An arginine stood out at the edge of the binding site, on a helix beside a stretch of largely nonpolar surface. It belonged to the target, a Drosophila SKP1 component POZ domain-containing protein.

Target sequence: MPMIKLQSSDMEIFEVDIEVAKCSGTIKTMLESSAVEEDENAVVPVLNVDSTILRKVLTWASHHRYDPQPTEEDESIERRREMIRPWDAHFINVDQGTLFQLILAANYLDMKGLLLLTCKATANIIKGKTPEEICKAFNIQKDPPAAEEK

The starting design was a 94-residue minibinder: SIKKIVKIIFLEIYEDEDDEDLDEFLDEDEDDEEAFFKWSEKAEKNPDSDAEKLFKKLFFSLFYYLFFKQNGGGGAKRAYEAYKRIYEIFKELQ

This is the structural model for those sequences.
Amino acid sequence: MPMIKLQSSDMEIFEVDIEVAKCSGTIKTMLESSAVEEDENAVVPVLNVDSTILRKVLTWASHHRYDPQPTEEDESIERRREMIRPWDAHFINVDQGTLFQLILAANYLDMKGLLLLTCKATANIIKGKTPEEICKAFNIQKDPPAAEEK
Amino acid sequence: SIKKIVKIIFLEIYEDEDDEDLDEFLDEDEDDEEAFFKWSEKAEKNPDSDAEKLFKKLFFSLFYYLFFKQNGGGGAKRAYEAYKRIYEIFKELQ
Repeated sequence: MPMIKLQSSDMEIFEVDIEVAKCSGTIKTMLESSAVEEDENAVVPVLNVDSTILRKVLTWASHHRYDPQPTEEDESIERRREMIRPWDAHFINVDQGTLFQLILAANYLDMKGLLLLTCKATANIIKGKTPEEICKAFNIQKDPPAAEEK
Repeated sequence: SIKKIVKIIFLEIYEDEDDEDLDEFLDEDEDDEEAFFKWSEKAEKNPDSDAEKLFKKLFFSLFYYLFFKQNGGGGAKRAYEAYKRIYEIFKELQ
């Protein structure tokens, strides 16, 4: 399988199957508009995603690389109401900081399946909770600090 | 965009909800930061007596604050102040 190199924002290099990388619409577009696929030494920078998050993104992409790409019809109410599959549920059982970084990464990399998964996970944390419970879940003070941060 | 992310999460939480308020808030011609601050000023001036609607507004302010905080910069400070003002309104209605 052809391989490409991705570089995280903290400069770590990930050598991955090009089809896994193409799960990212952003990376796919860059590859189609250049000759990077022909240069085995080319490195594609991923400027807004550090190595910890990029590793998780690529893990998800490797697991899902044979899944059909979501279409506009897949954004229906029925699709949005689908339960999270067991592998994805385990994958997204992460701390909230990691979850928010994955949301941002999925949006930046144009990975619609991962974006939907991460947004569903966020919604599930919030759904059915009182405002007080939500504040606890996100480590938010009921009375935000008054004399804080510049 | 942050507007797209917030809309997806909101619709996942409130599956049956009409998103008319969300469409008004998420004007496509405005950038994410300016749209959020415009919405937060509107929410402060017109607090809902319906606790569920006020909770939706608090939720949006919270998520915008968290996303701006992750990105850093001046937007995070403005978002935090908007969240704080809306949170105080919600607390008084409890």

All structures and binding outcomes here were predictions from modelled interfaces, not measurements. Each mutant was built on, and compared with, the best design so far, called the template.

The first mutant was E15->R + Y83->L. Binder loop residue E15 had formed a salt bridge with target K127, while Y83 on helix 5 had grazed target I140 and Q141. For predicted binding, the pair was harmful. No reliable pose emerged, but an arginine may have been repelled by the target's nearby basic residues.

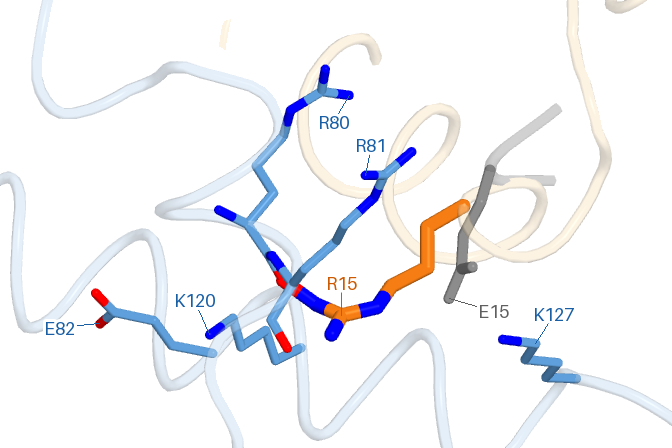
E15->R near target R80, R81 and K127, with the old side chain gray, the new one orange and target residues blue. Each close-up shows one of several predicted models, with close polar atoms joined by dashes; a bond that most other predictions lack is treated as absent in the text.

F59->D + F67->L replaced two rings on binder helix 4, the first resting on target I126 and the second on I103 and L104. Relative to the template, the swaps made the modelled interaction stronger, and both were kept. D59 only brushed target I126 and I134, L67 settled against target F100, and binder E12 gained a salt bridge to target K120. Less bulk may have let the helix seat better, though neither swap was tested alone.

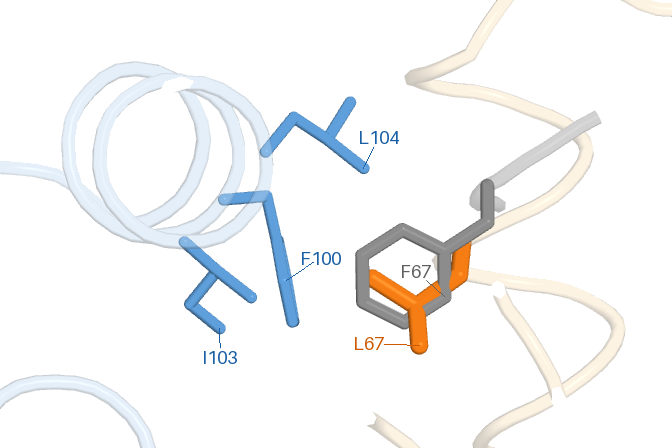
F67->L beside target F100, I103 and L104.

In E12->K + F55->E + K84->Q, binder E12 had contacted target R80, K120 and K127, F55 had lain against target T130 and P131, and K84 had lacked a steady partner. As a result of the swaps, predicted affinity decreased sharply. The binder could not be placed reliably, plausibly because K12 brought positive charge into a basic patch.

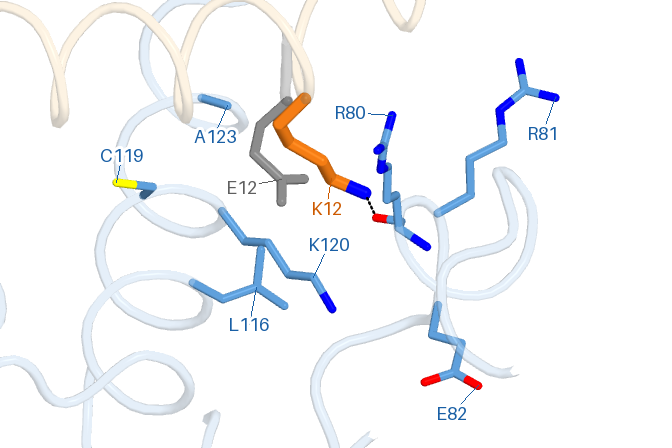
E12->K among target R80, R81 and K120.

I9->L + I13->K + D59->E altered two isoleucines of binder helix 1, which had covered target C119, T122, A123 and I126, and the aspartate skimming I126 and I134. The combination was very harmful to computed binding. Its pose was uncertain, but burying a lysine on that mostly nonpolar surface would likely be costly.

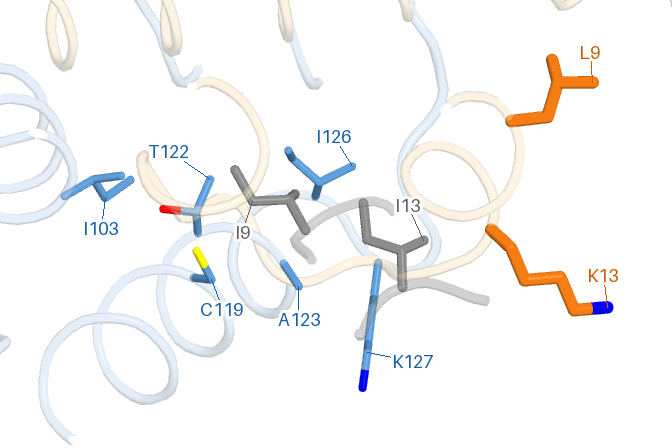
I9->L and I13->K, overlaid on the template's pose, near target C119, T122, A123 and I126.

I9->L + Y65->Q + K77->N again changed the isoleucine on target C119 and T122. Binder Y65 had grazed target I140 and P145, and binder K77 had made no lasting contact. This mutant made the predicted interaction much weaker than the template's and gave no dependable pose. The recurrence of I9->L hinted that shape mattered there, without isolating it.

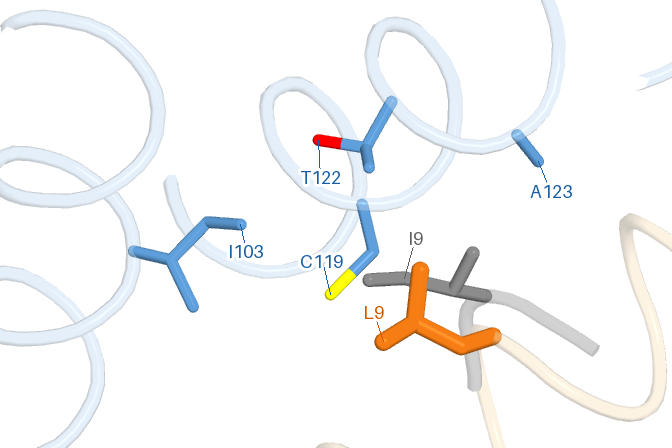
I9->L beside target I103, C119, T122 and A123.

Next came K4->L + I8->V + Y80->N. Binder K4 had lightly touched target N107 and L115, I8 had packed against target L115 and C119, and Y80 against target I140 and P144. Expected affinity fell steeply. No trustworthy pose remained, perhaps because smaller side chains at 8 and 80 thinned two separate packing patches.

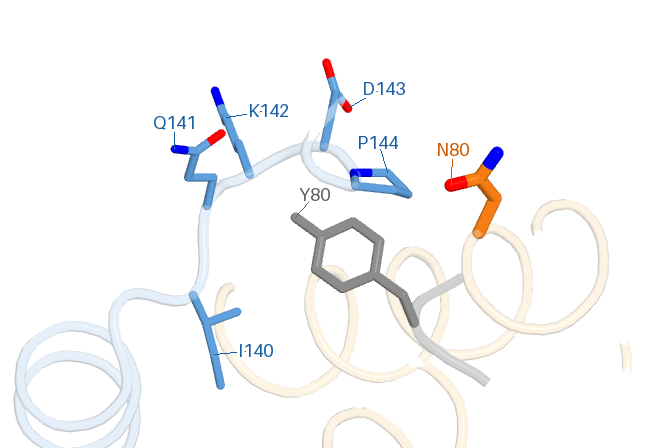
Y80->N, overlaid on the template's pose, along target I140 to P144.

D31->E + L58->F changed a binder loop residue with no stable contact and a helix 4 leucine lying on target P131. For modelled binding, the pair was highly detrimental. The geometry was unresolved, though a phenylalanine may have been too bulky against the proline.

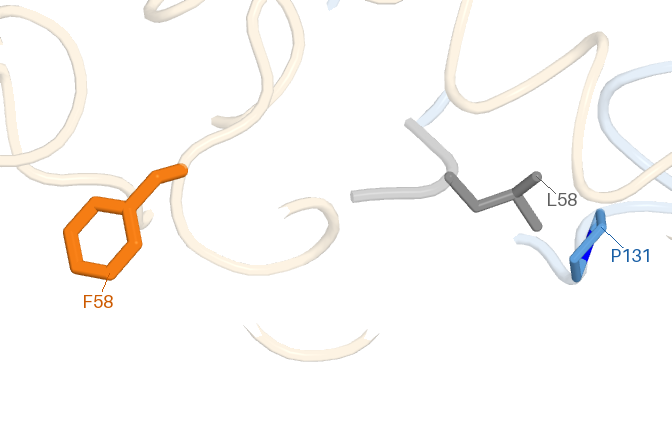
L58->F, overlaid on the template's pose, beside target P131.

Before L11->M + K69->Q + Y80->F, binder L11 had held target R80 through packing and a backbone hydrogen bond. Binder K69 had no steady partner, and Y80 lay on target I140 and P144. The swaps made the predicted interaction weaker than the template's. M11 scarcely reached R80, F80 only skimmed the target's loop from I140 to D143, and binder E12 lost its bridge to K120. Looser packing at both sites probably contributed.

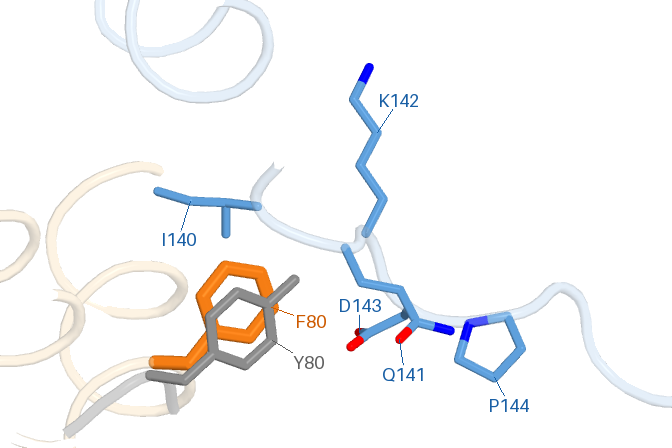
Y80->F along target I140 to P144.

Y14->Q + E15->L lay in the loop after binder helix 1. Y14 had brushed target R80, while E15 had made a backbone hydrogen bond to R80 and salt bridges to target R81 and K127. Computed affinity decreased greatly. Without a credible pose, the contacts could not show which swap was responsible or why.

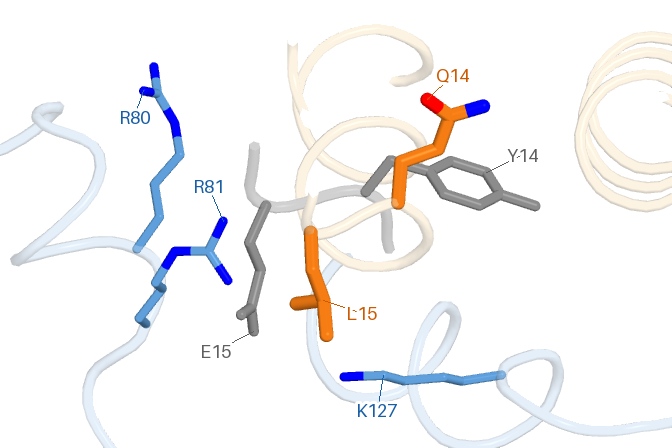
Y14->Q and E15->L near target R80, R81 and K127.

E12->D + K84->M shortened the binder acid bridged to target K120 and replaced a helix 5 lysine that had no regular contact. For predicted binding this was beneficial, and the mutant became the template. D12 now bridged to target R80, still packing against K120 and keeping its backbone hydrogen bond to K127, while M84 grazed target Q141. Binder I9 gained target A123 and N71 gained L104, although L62 lost I134. The shorter acid may have suited the basic patch better, but its share was not isolated.

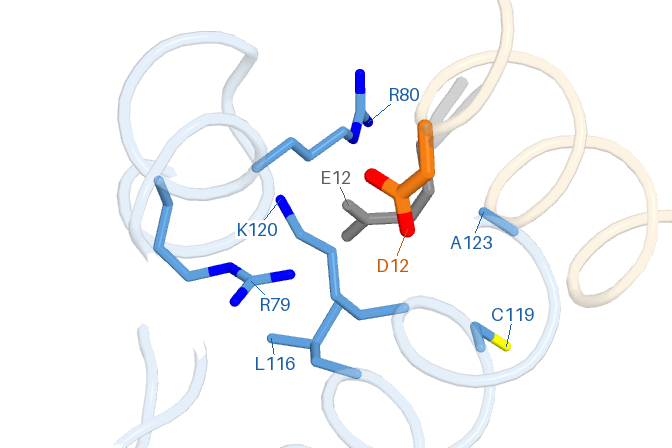
E12->D among target R80, L116 and K120.

In I9->G + E15->D, binder I9 had spanned target C119, T122 and A123, and E15 had leaned on target R81 while pairing with K127. The modelled interaction became far weaker than the template's. No pose was convincing; glycine probably left a cavity and destabilized helix 1.

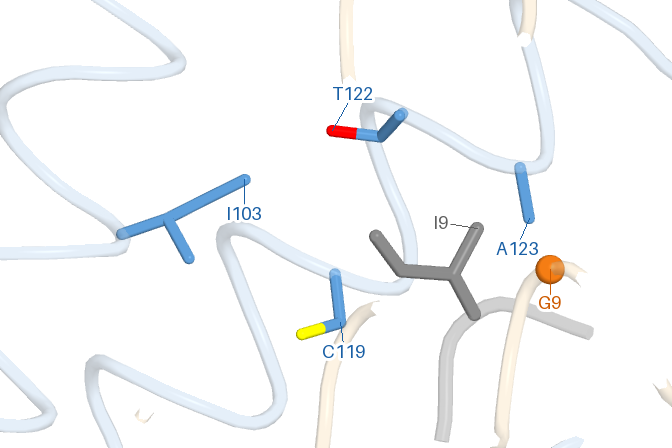
I9->G, overlaid on the template's pose, near target C119, T122 and A123.

L66->I + N71->Y changed binder helix 4, where L66 had met target F100 and F138, and N71 had met L104. Predicted affinity dropped substantially. The placement was uncertain, and either a beta-branched residue at 66 or a large ring at 71 could have spoiled the fit.

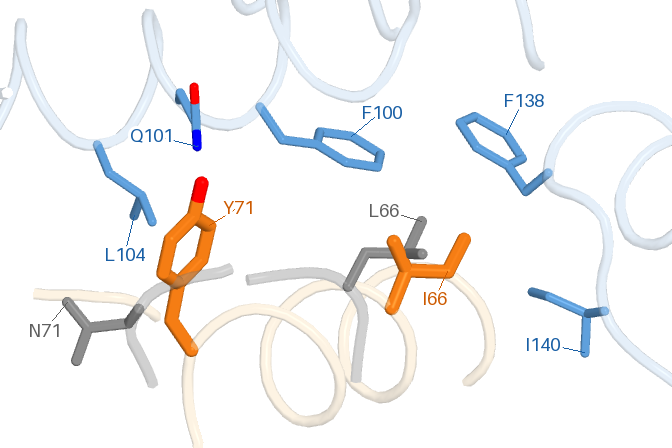
L66->I and N71->Y beside target F100, L104 and F138.

L67->I + Y83->N replaced binder residues resting on target F100 and C135, respectively. The pair did great harm to expected binding. I67 still reached F100, but N83 held no steady contact and the binder shifted. Its D12 lost the bonds to target R80 and K127, and L58 left target P131. Removing the tyrosine ring may have taken away a support for the whole pose.

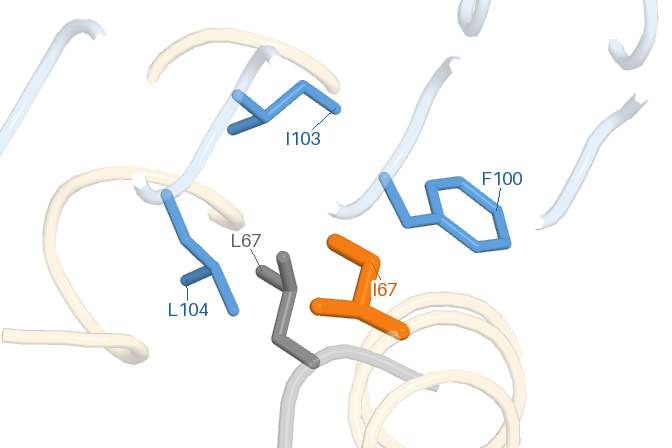
L67->I beside target F100, I103 and L104.

In E15->V + F55->K + F63->L, binder E15 had engaged target R81 and K127, F55 had lain on P131, and F63 on I126. Relative to the template, the swaps made the predicted interaction much stronger, and all three were carried forward. V15 packed against target I77 and R80. K55 lay along target T130 and P131 and hydrogen bonded to the backbone of K129. L63 kept I126, binder L62 gained target I126 and I134, and binder K4 bonded to target N107, though D12 lost some contacts. Nonpolar packing at 15, a hydrogen bond donor at 55 and less bulk at 63 may each have helped.

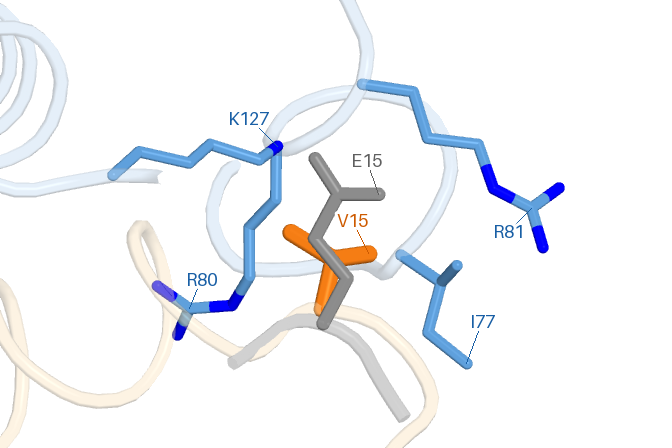
E15->V near target I77, R80, R81 and K127.

D12->E + D59->Y enlarged two binder aspartates, one bridged to target R80 and the other just reaching I126 and I134. As a result, computed affinity decreased sharply. E12 bridged to target K120 instead, Y59 packed against I126 and I134, and binder L11 and V15 gained backbone bonds to R80. However, binder K4, I8 and K55 lost hydrogen bonds to target N107, R80 and K129, suggesting that the larger residues gained local contact at the expense of overall fit.

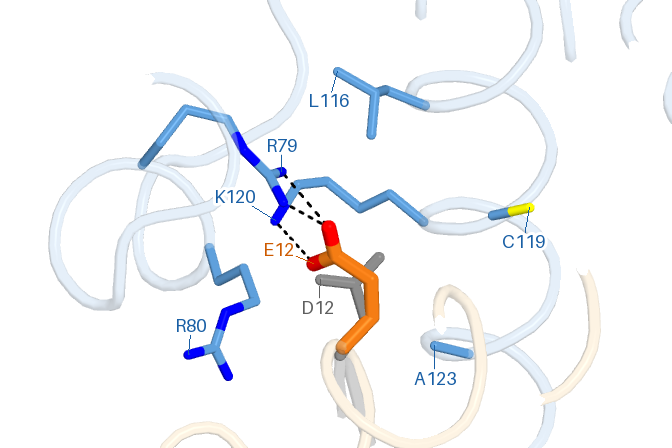
D12->E among target R80, L116 and K120.

The best design, predicted to bind far better than the start, carried E12->D + E15->V + F55->K + F59->D + F63->L + F67->L + K84->M: SIKKIVKIIFLDIYVDEDDEDLDEFLDEDEDDEEAFFKWSEKAEKNPDSDAEKLKKKLDFSLLYYLLFKQNGGGGAKRAYEAYMRIYEIFKELQ

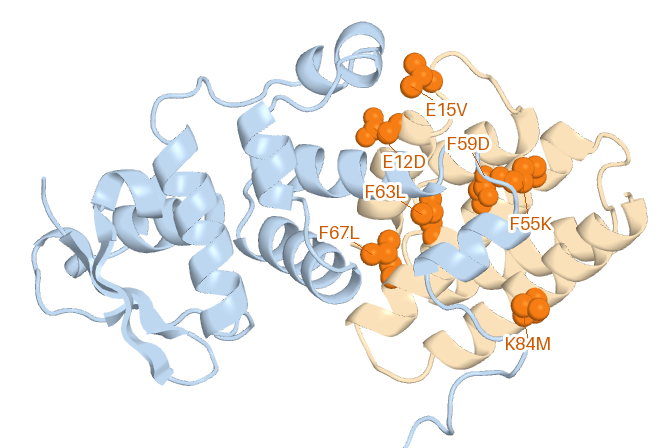
The final complex, with the target pale blue, the binder pale orange and side chains that differ from the start as orange spheres.

The predictions favored an aliphatic core, with binder I5, I8, I9 and I13 along the target's helical surface from I103 to I126, and leucines at 58, 62, 63, 66 and 67 over target P131, I126 and F100. Binder tyrosines 80 and 83 covered the target loop around I140 and P144. At the rim, the models preferred a short acid at binder position 12 facing target R80, valine at 15 and lysine at 55. They disfavored mutants with positive charge at 12, 13 or 15, rings at 58 or 59, or replacements for binder I9, Y80 or Y83, although every such swap was judged in company with others.